Side-chain swaps in a nanobody against a DUF7344 domain-containing protein

The target is a DUF7344 domain-containing protein from Natronorubrum.

Target sequence: MAHDKSDGSSTDGGCELLSSVDGGTETYRRLGLLLDVLSNCHRRFALYYLLEHEVATVEELTQYLLREYQERPSLEHGGGDFDAVHTALVHGTLPKLAGAGIVEYDTRSQMVRYRRCYTELPPLLAACATLEGVSVSVD

Starting nanobody, numbered sequentially along the chain: QVQLVESGGALVQPGGSLRLSCAASGFTSSDYNARWYRQAPGKEREWVAGMNRDGSHTSYEDSVKGRFTISRDDARNTVYLQMNSLKPEDTAVYYCNVYKERNYWGQGTQVTVSS

Predicted structure:
């Protein structure tokens, strides 16, 4: 029996546990949300970094993504240079992750923090990392 | 080359204070992001506090907010963590991390809070 609690309202990074009283519906919604999040390479690679380091600046994430993409020329990431990837992170990737409650994104300081709201996410990311040849810690 | 050396870890009683130091050498400038992490036995390393490279923003993990303060002395190229109102759950090895184009890590300093 889990003691974890989540409510739908955000207080400290949008991470909380609610009772699983609705059971099956919440499971399918959560799966759909996580698979949608994982469908984009910028989101996957940002999460690989954040799973290991917990926090990063947008600049830090941009540099990591560029390095990882350079090692994977067959990956169709749609990004270009630093400015293109940075813009995609600021305007697309990070707002999407924050809206899903997976990260806290402070646009003023440009700081990003991973939140452990979904216990299912680290194992799913590990499977993605295996397919993409990325070393990632799942603990 | 680049080195980070932490110091100041000690055994203290609950409610006590410590200041950790992280001497950063081998950097050509002090424009780096600075952070403190900690790792208790059998647990994952967790982020504690961070400071942007220009010092304009600091941030803290919720359980230390109001008790811990990250700071830096650019003249000495040293990063500090002031820890007040220490609790047994603060017991861990504390690691300095600096990001400048890549991550650099110190070897850690042990903090033990015990009566």
């Amino acid at each position: 029996m889990a003691h974890d609690k989540s409510d739908g309202s955000s207080t400290d990074g949008g991470c909380e546990l609610l009772s699983s009283v609705d059971g099956g519906t919440e499971t399918y919604r959560r799966l759909g949300l996580l698979l949608d999040v994982l469908s984009n390479c910028h989101r996957r690679f940002a999460l690989y970094y954040l799973l290991e380091h917990e926090v990063a600046t947008v600049e830090e994430l941009t540099q990591y993504l560029l390095r990882e993409y350079q090692e994977r020329p067959s990956l169709e990431h749609g990004g270009g240079d630093f400015d293109a990837v940075h813009t995609a992170l600021v305007h697309g990737t990070l707002p999407k992750l924050a809206g899903a409650g997976i990260v806290e994104y402070d646009t003023r300081s440009q700081m990003v923090r991973y939140r452990r709201c979904y216990t299912e996410l680290p194992p799913l990311l590990a499977a993605c990392a295996t397919l993409e040849g990325v070393s990632v810690s799942v603990d | 080359q680049v080195q980070l050396v932490e110091s100041g870890g000690a055994l203290v009683q609950p409610g006590g204070s410590l200041r950790l130091s992280c001497a950063a050498s081998g950097f050509t400038s002090s424009d780096y992001n600075a952070r403190w992490y900690r790792q208790a036995p059998g647990k994952e390393r967790e982020w504690v506090a961070g400071m942007n490279r220009d010092g304009s923003h600091t941030s803290y993990e919720d359980s230390v907010k109001g008790r811990f303060t990250i700071s830096r002395d650019d003249a000495r190229n040293t990063v500090y963590l002031q820890m007040n109102s220490l609790k047994p759950e603060d017991t861990a090895v504390y690691y300095c991390n600096v990001y400048k184009e890549r991550n650099y890590w110190g070897q850690g300093t042990q903090v033990t809070v015990s009566s």

Every structure and outcome described here is a computer prediction rather than a laboratory measurement.

Design 1. The first swap is Tyr99→Asp, in the binder's CDR3 loop, where the tyrosine packs against target Glu60 and hydrogen-bonds to target Gln63. For this variant, the predicted binding affinity declines sharply. No reliable binding mode emerges, so new contacts cannot be assigned. Aspartate probably suffers twice, by removing a broad ring and by bringing a negative charge toward Glu60. The starting nanobody remains the running best.

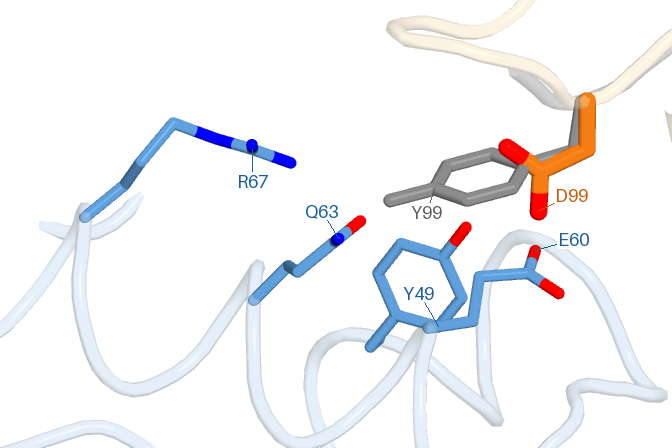
Tyr99→Asp overlaid on the earlier design's pose, with the old side chain gray, the new one orange, and target Tyr49, Glu60, Gln63 and Arg67 blue. These views use one predicted model apiece and draw its polar contacts as dashes; the description keeps to bonds found in a majority of the models.

Design 2. Arg35→Met changes a CDR1 residue that lies against target Val55 and forms a salt bridge with target Glu60. What the swap is expected to do to binding, relative to the running best, is reduce it greatly. The complex has no trustworthy arrangement. Methionine is long and flexible like arginine but uncharged, which suggests that a nonpolar chain cannot make up for the lost salt bridge. Arg35 stays.

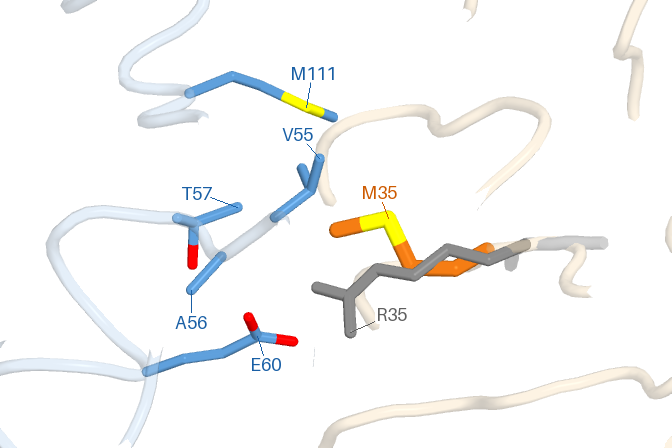
Arg35→Met, with target Val55, Ala56, Thr57, Glu60 and Met111.

Design 3. Tyr99→Phe removes only the hydroxyl from the binder side chain that touches target Glu60 and hydrogen-bonds to Gln63. Once this swap is made, the binder is predicted to grip the target about as tightly as the running best does. Phe99 loses the hydrogen bond but packs against both residues. The ring therefore seems to matter more than its hydroxyl. With no clear gain, Tyr99 is retained.

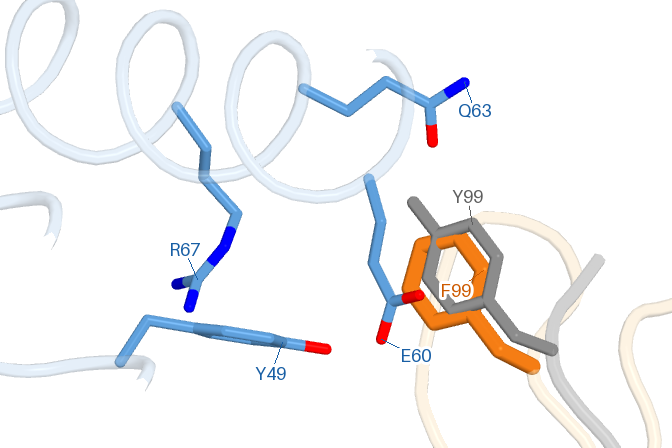
Tyr99→Phe, with target Tyr49, Glu60, Gln63 and Arg67.

Design 4. Asn103→Phe replaces a CDR3 amide that hydrogen-bonds to target Tyr49. As a result, computed affinity decreases steeply, and the binder cannot be placed on the target with confidence. Phenylalanine cannot reproduce the amide's hydrogen bond, and its ring may also be too bulky for the site. The swap is discarded.

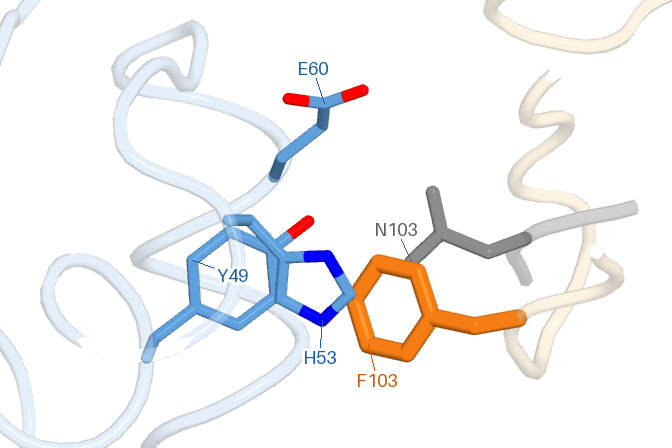
Asn103→Phe, with target Tyr49, His53 and Glu60.

Design 5. Tyr99→Thr puts a short, branched alcohol in place of the binder ring that meets target Glu60 and Gln63. Calculations indicate that this strongly disfavors complex formation, leaving no dependable pose. Threonine is neutral, so charge repulsion cannot account for every loss at this position. The likelier common cause is that neither threonine nor aspartate covers the target helix as an aromatic ring does. The running best is unchanged.

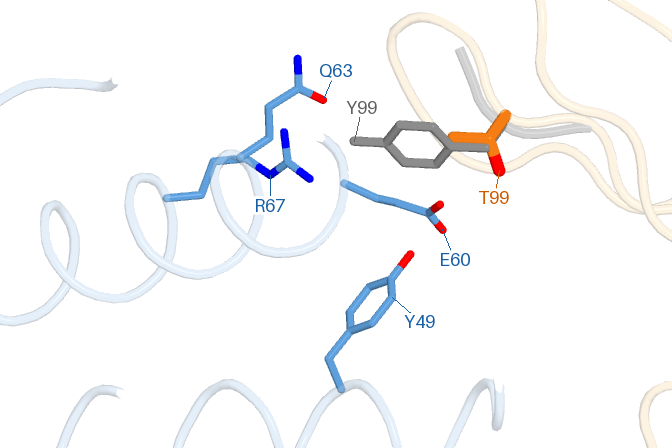
Tyr99→Thr overlaid on the earlier design's pose, with target Tyr49, Glu60, Gln63 and Arg67.

Design 6. Arg35→Tyr offers an aromatic ring where the binder's arginine packs on target Val55 and pairs with Glu60. Predicted binding of the target deteriorates markedly after this swap. No convincing complex is found. Tyrosine can supply surface area and a hydrogen bond donor, but these apparently do not substitute for a positive charge on a flexible chain. Arg35 is kept.

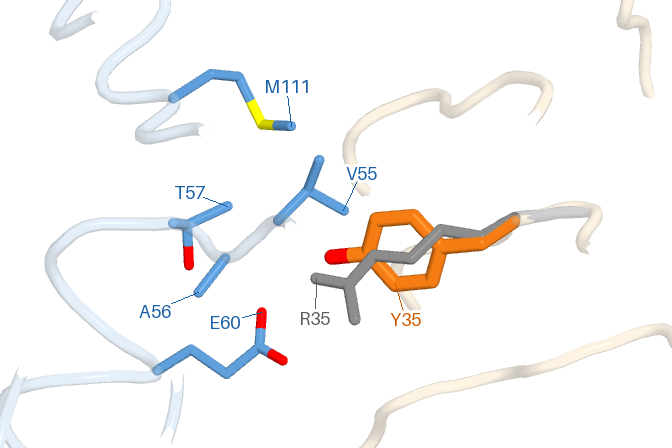
Arg35→Tyr overlaid on the earlier design's pose, with target Val55, Ala56, Thr57, Glu60 and Met111.

Design 7. Arg53→Lys exchanges one basic residue for another in CDR2, where the arginine forms a salt bridge with target Glu59. For this variant, the modelled affinity improves. Lys53 keeps the salt bridge, and two contacts appear elsewhere: binder Asn33 hydrogen-bonds to target Glu60, and binder Asn103 packs against target His53. The smaller charged group may let the neighboring loops settle more closely, although the salt bridge itself does not explain the gain. This design becomes the running best, and Lys53 is carried forward.

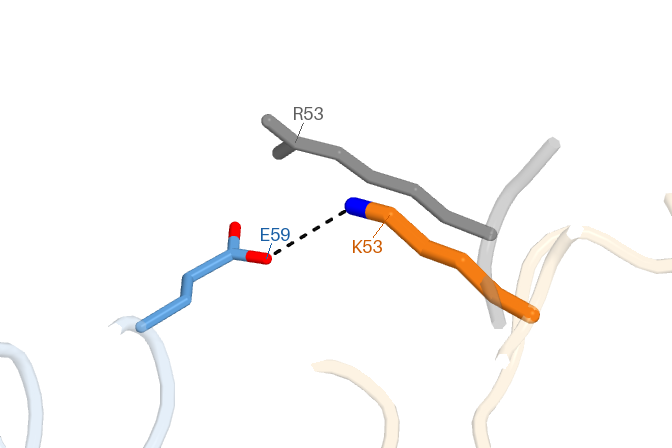
Arg53→Lys, with target Glu59.

Design 8. Tyr99→Asp is now made in the Lys53 binder, whose tyrosine still packs on target Glu60 and hydrogen-bonds to Gln63. Its predicted effect on binding, relative to the running best, is a large reduction. Again the pose is unreliable. The contacts gained with Lys53 seem unable to offset a missing ring and an acid placed near Glu60, and the swap is dropped.

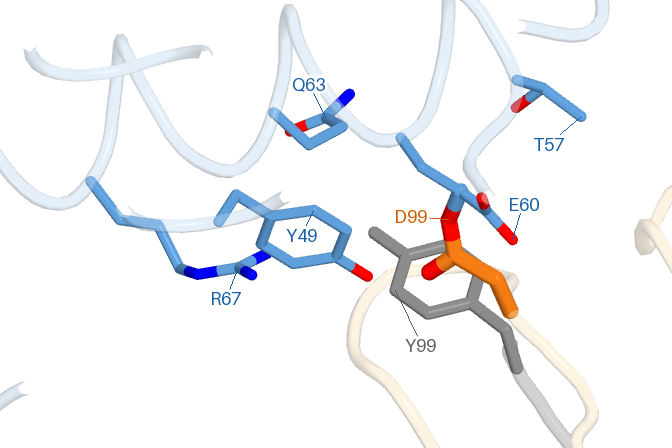
Tyr99→Asp, with target Tyr49, Thr57, Glu60, Gln63 and Arg67.

Design 9. Ser59→Gly removes a CDR2 side chain that only grazes target Met111. With this swap made, the binder is expected to hold the target more loosely than the running best does. Gly59 has no persistent contact with the target. So faint a lost contact hardly explains the decline, and glycine may also make the binder's backbone more flexible here. Ser59 stays.

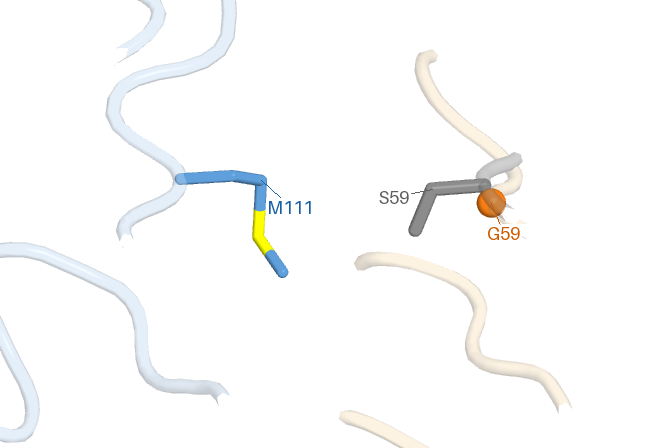
Ser59→Gly, with target Met111.

Design 10. His57→Arg lengthens a CDR2 side chain that rests against Ser109 in a target loop. Predicted affinity holds as a result. Arg57 packs against both Ser109 and target Arg108, but it also brings its positive charge close to that of Arg108. The added packing and the repulsion plausibly cancel, so His57 is retained.

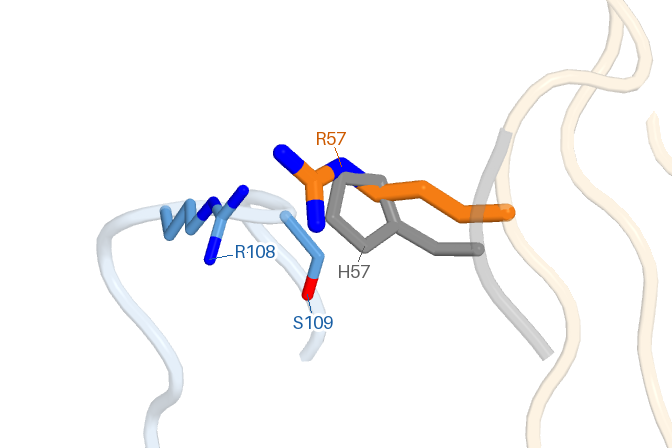
His57→Arg, with target Arg108 and Ser109.

Design 11. Arg35→Met is made in the Lys53 binder, where Arg35 still contacts target Val55 and bridges to Glu60. The calculations indicate that the swap heavily disfavors the complex, and they give no credible docked arrangement. Although binder Asn33 also engages Glu60 in the running best, that neutral hydrogen bond appears to be no replacement for the ion pair. The swap is not adopted.

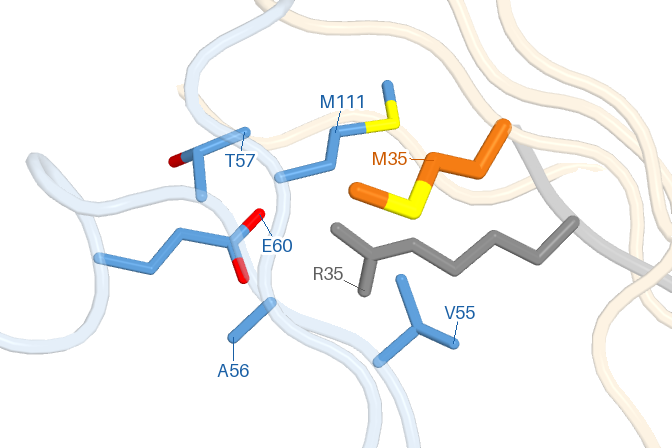
Arg35→Met, with target Val55, Ala56, Thr57, Glu60 and Met111.

Design 12. Asn33→Gly deletes the CDR1 side chain that hydrogen-bonds to target Glu60 in the running best. Modelled binding deteriorates greatly after this swap. Gly33 makes no lasting contact with the target, and a new salt bridge between binder Asp62 and target Arg113 does not compensate. The loss probably reflects the missing hydrogen bond to Glu60, perhaps together with a looser backbone. Asn33 is kept.

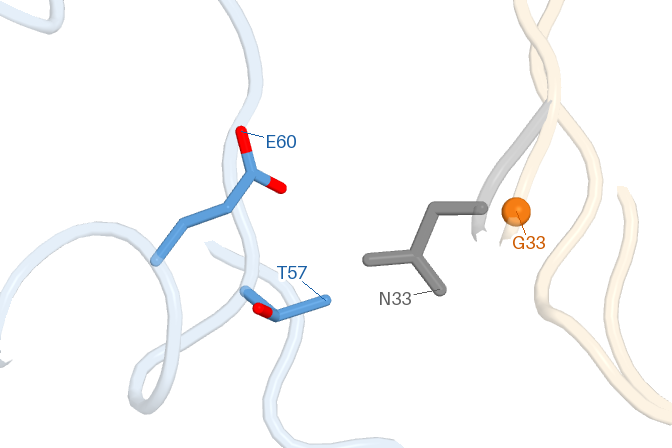
Asn33→Gly, with target Thr57 and Glu60.

Design 13. Asn103→Phe is made in the Lys53 binder, where the asparagine both hydrogen-bonds to target Tyr49 and packs against target His53. For this variant, the expected affinity declines severely, and no well-defined complex results. A phenyl ring might seem a natural partner for two aromatic neighbors, but the site appears to prefer a compact polar group. The running best stands.

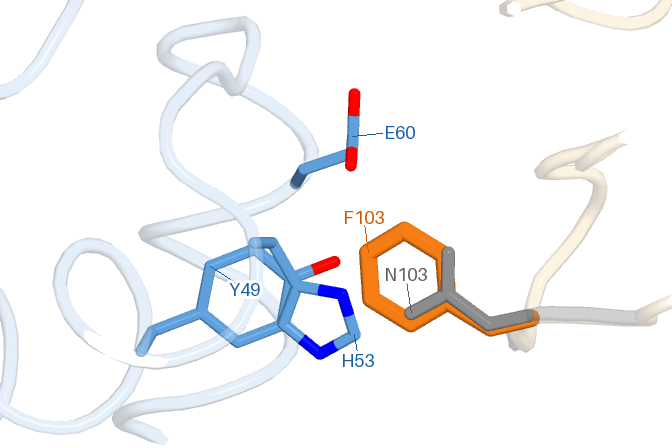
Asn103→Phe overlaid on the earlier design's pose, with target Tyr49, His53 and Glu60.

Design 14. Glu101→Ile replaces an acid with a hydrocarbon in CDR3, at a residue whose backbone hydrogen-bonds to target Arg67. What this does to predicted binding, relative to the running best, is essentially nothing. Ile101 makes the same backbone bond. That contact does not use the binder's side chain, which is probably why so large a chemical change is tolerated. Glu101 remains.

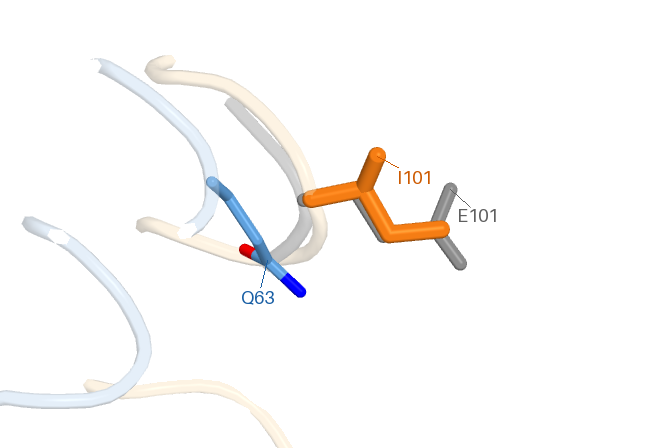
Glu101→Ile, with target Gln63.

Design 15. Tyr99→Trp enlarges the binder ring that packs on target Glu60 and hydrogen-bonds to Gln63. Once the swap is made, the binder is predicted to grip the target more tightly than the running best does. Trp99 packs against target Glu59 as well as Glu60 and Gln63, while the hydrogen bond to Gln63 and the packing of binder Asn103 on target His53 are lost. The broader indole probably covers more of the helix, consistent with ring surface counting for more than the hydroxyl. The binder carrying Lys53 and Trp99 becomes the running best.

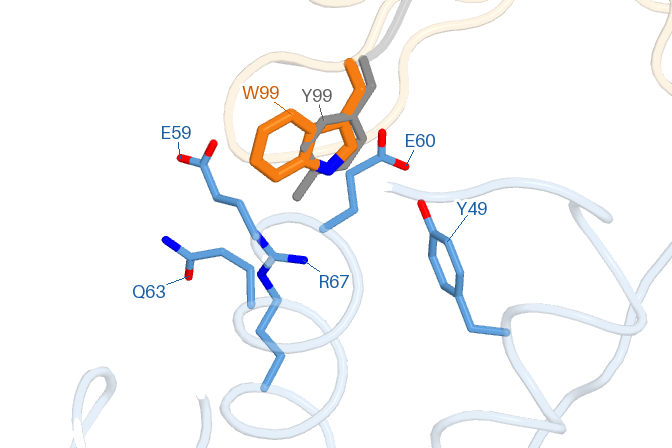
Tyr99→Trp, with target Tyr49, Glu59, Glu60, Gln63 and Arg67.

Design 16. Glu101→Asp shortens the binder residue whose backbone bonds to target Arg67, while preserving its charge. As a result of this swap, computed affinity stays about level. The backbone bond persists, and binder His57 gains a contact with target Met111 to no evident benefit. As with isoleucine, the side chain at position 101 seems to matter little. Glu101 is retained.

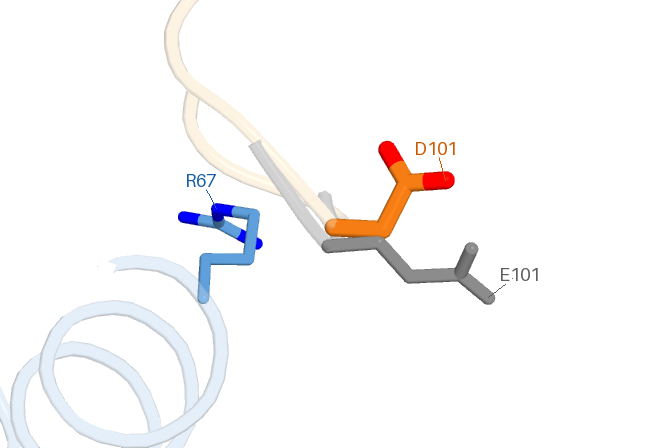
Glu101→Asp, with target Arg67.

Design 17. Arg35→Val puts a small hydrophobic side chain in place of the binder arginine that packs on target Val55 and pairs with Glu60. Calculations indicate that this strongly disfavors formation of the complex, whose geometry becomes uncertain. Valine, like methionine and tyrosine, has no positive charge to offer Glu60, which is the simplest explanation for all three losses. Arg35 stays.

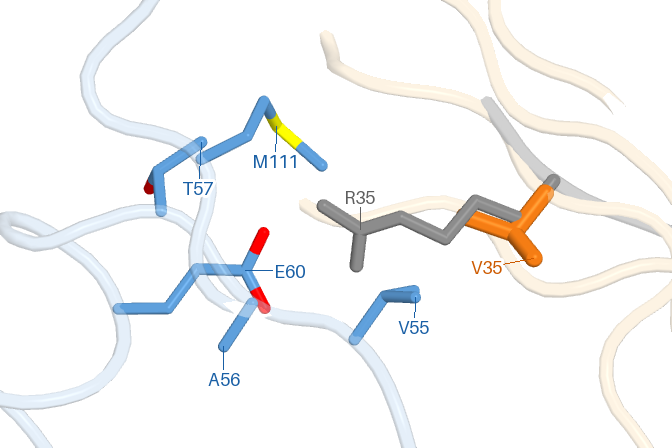
Arg35→Val overlaid on the earlier design's pose, with target Val55, Ala56, Thr57, Glu60 and Met111.

The best design overall is design 15, which carries Arg53→Lys and Tyr99→Trp. It is predicted to bind better than the starting nanobody, and its interface is modelled with confidence.

Final sequence: QVQLVESGGALVQPGGSLRLSCAASGFTSSDYNARWYRQAPGKEREWVAGMNKDGSHTSYEDSVKGRFTISRDDARNTVYLQMNSLKPEDTAVYYCNVWKERNYWGQGTQVTVSS

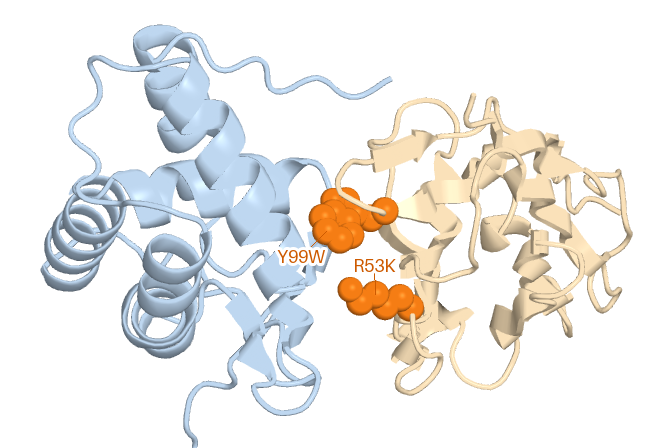
The whole final complex, with the target pale blue, the binder pale orange, and the side chains that differ from the start as orange spheres.

The predictions favor a binder organized around the target helix bearing Glu59, Glu60 and Gln63. Target Glu60 is served by a salt bridge from binder Arg35 and a hydrogen bond from binder Asn33. Target Glu59 pairs with a positive charge at binder position 53, where lysine is preferred to arginine. Binder position 99 calls for an aromatic ring to lie across all this, and tryptophan does better than tyrosine or phenylalanine.

Beside that center, the predictions favor a small polar residue at binder position 103, where asparagine hydrogen-bonds to target Tyr49 and His53 in the final design. From the framework, binder Tyr37 engages target His53, and binder Trp47 packs on target Glu54, Val55 and Arg113, although neither was varied. Binder position 101 contacts target Arg67 through its backbone and accepts glutamate, aspartate or isoleucine, while position 57 accepts histidine or arginine. The changes to avoid, by these predictions, are an uncharged residue at binder position 35, a small or acidic one at 99, a bulky hydrophobic ring at 103, and glycine at 33 or 59.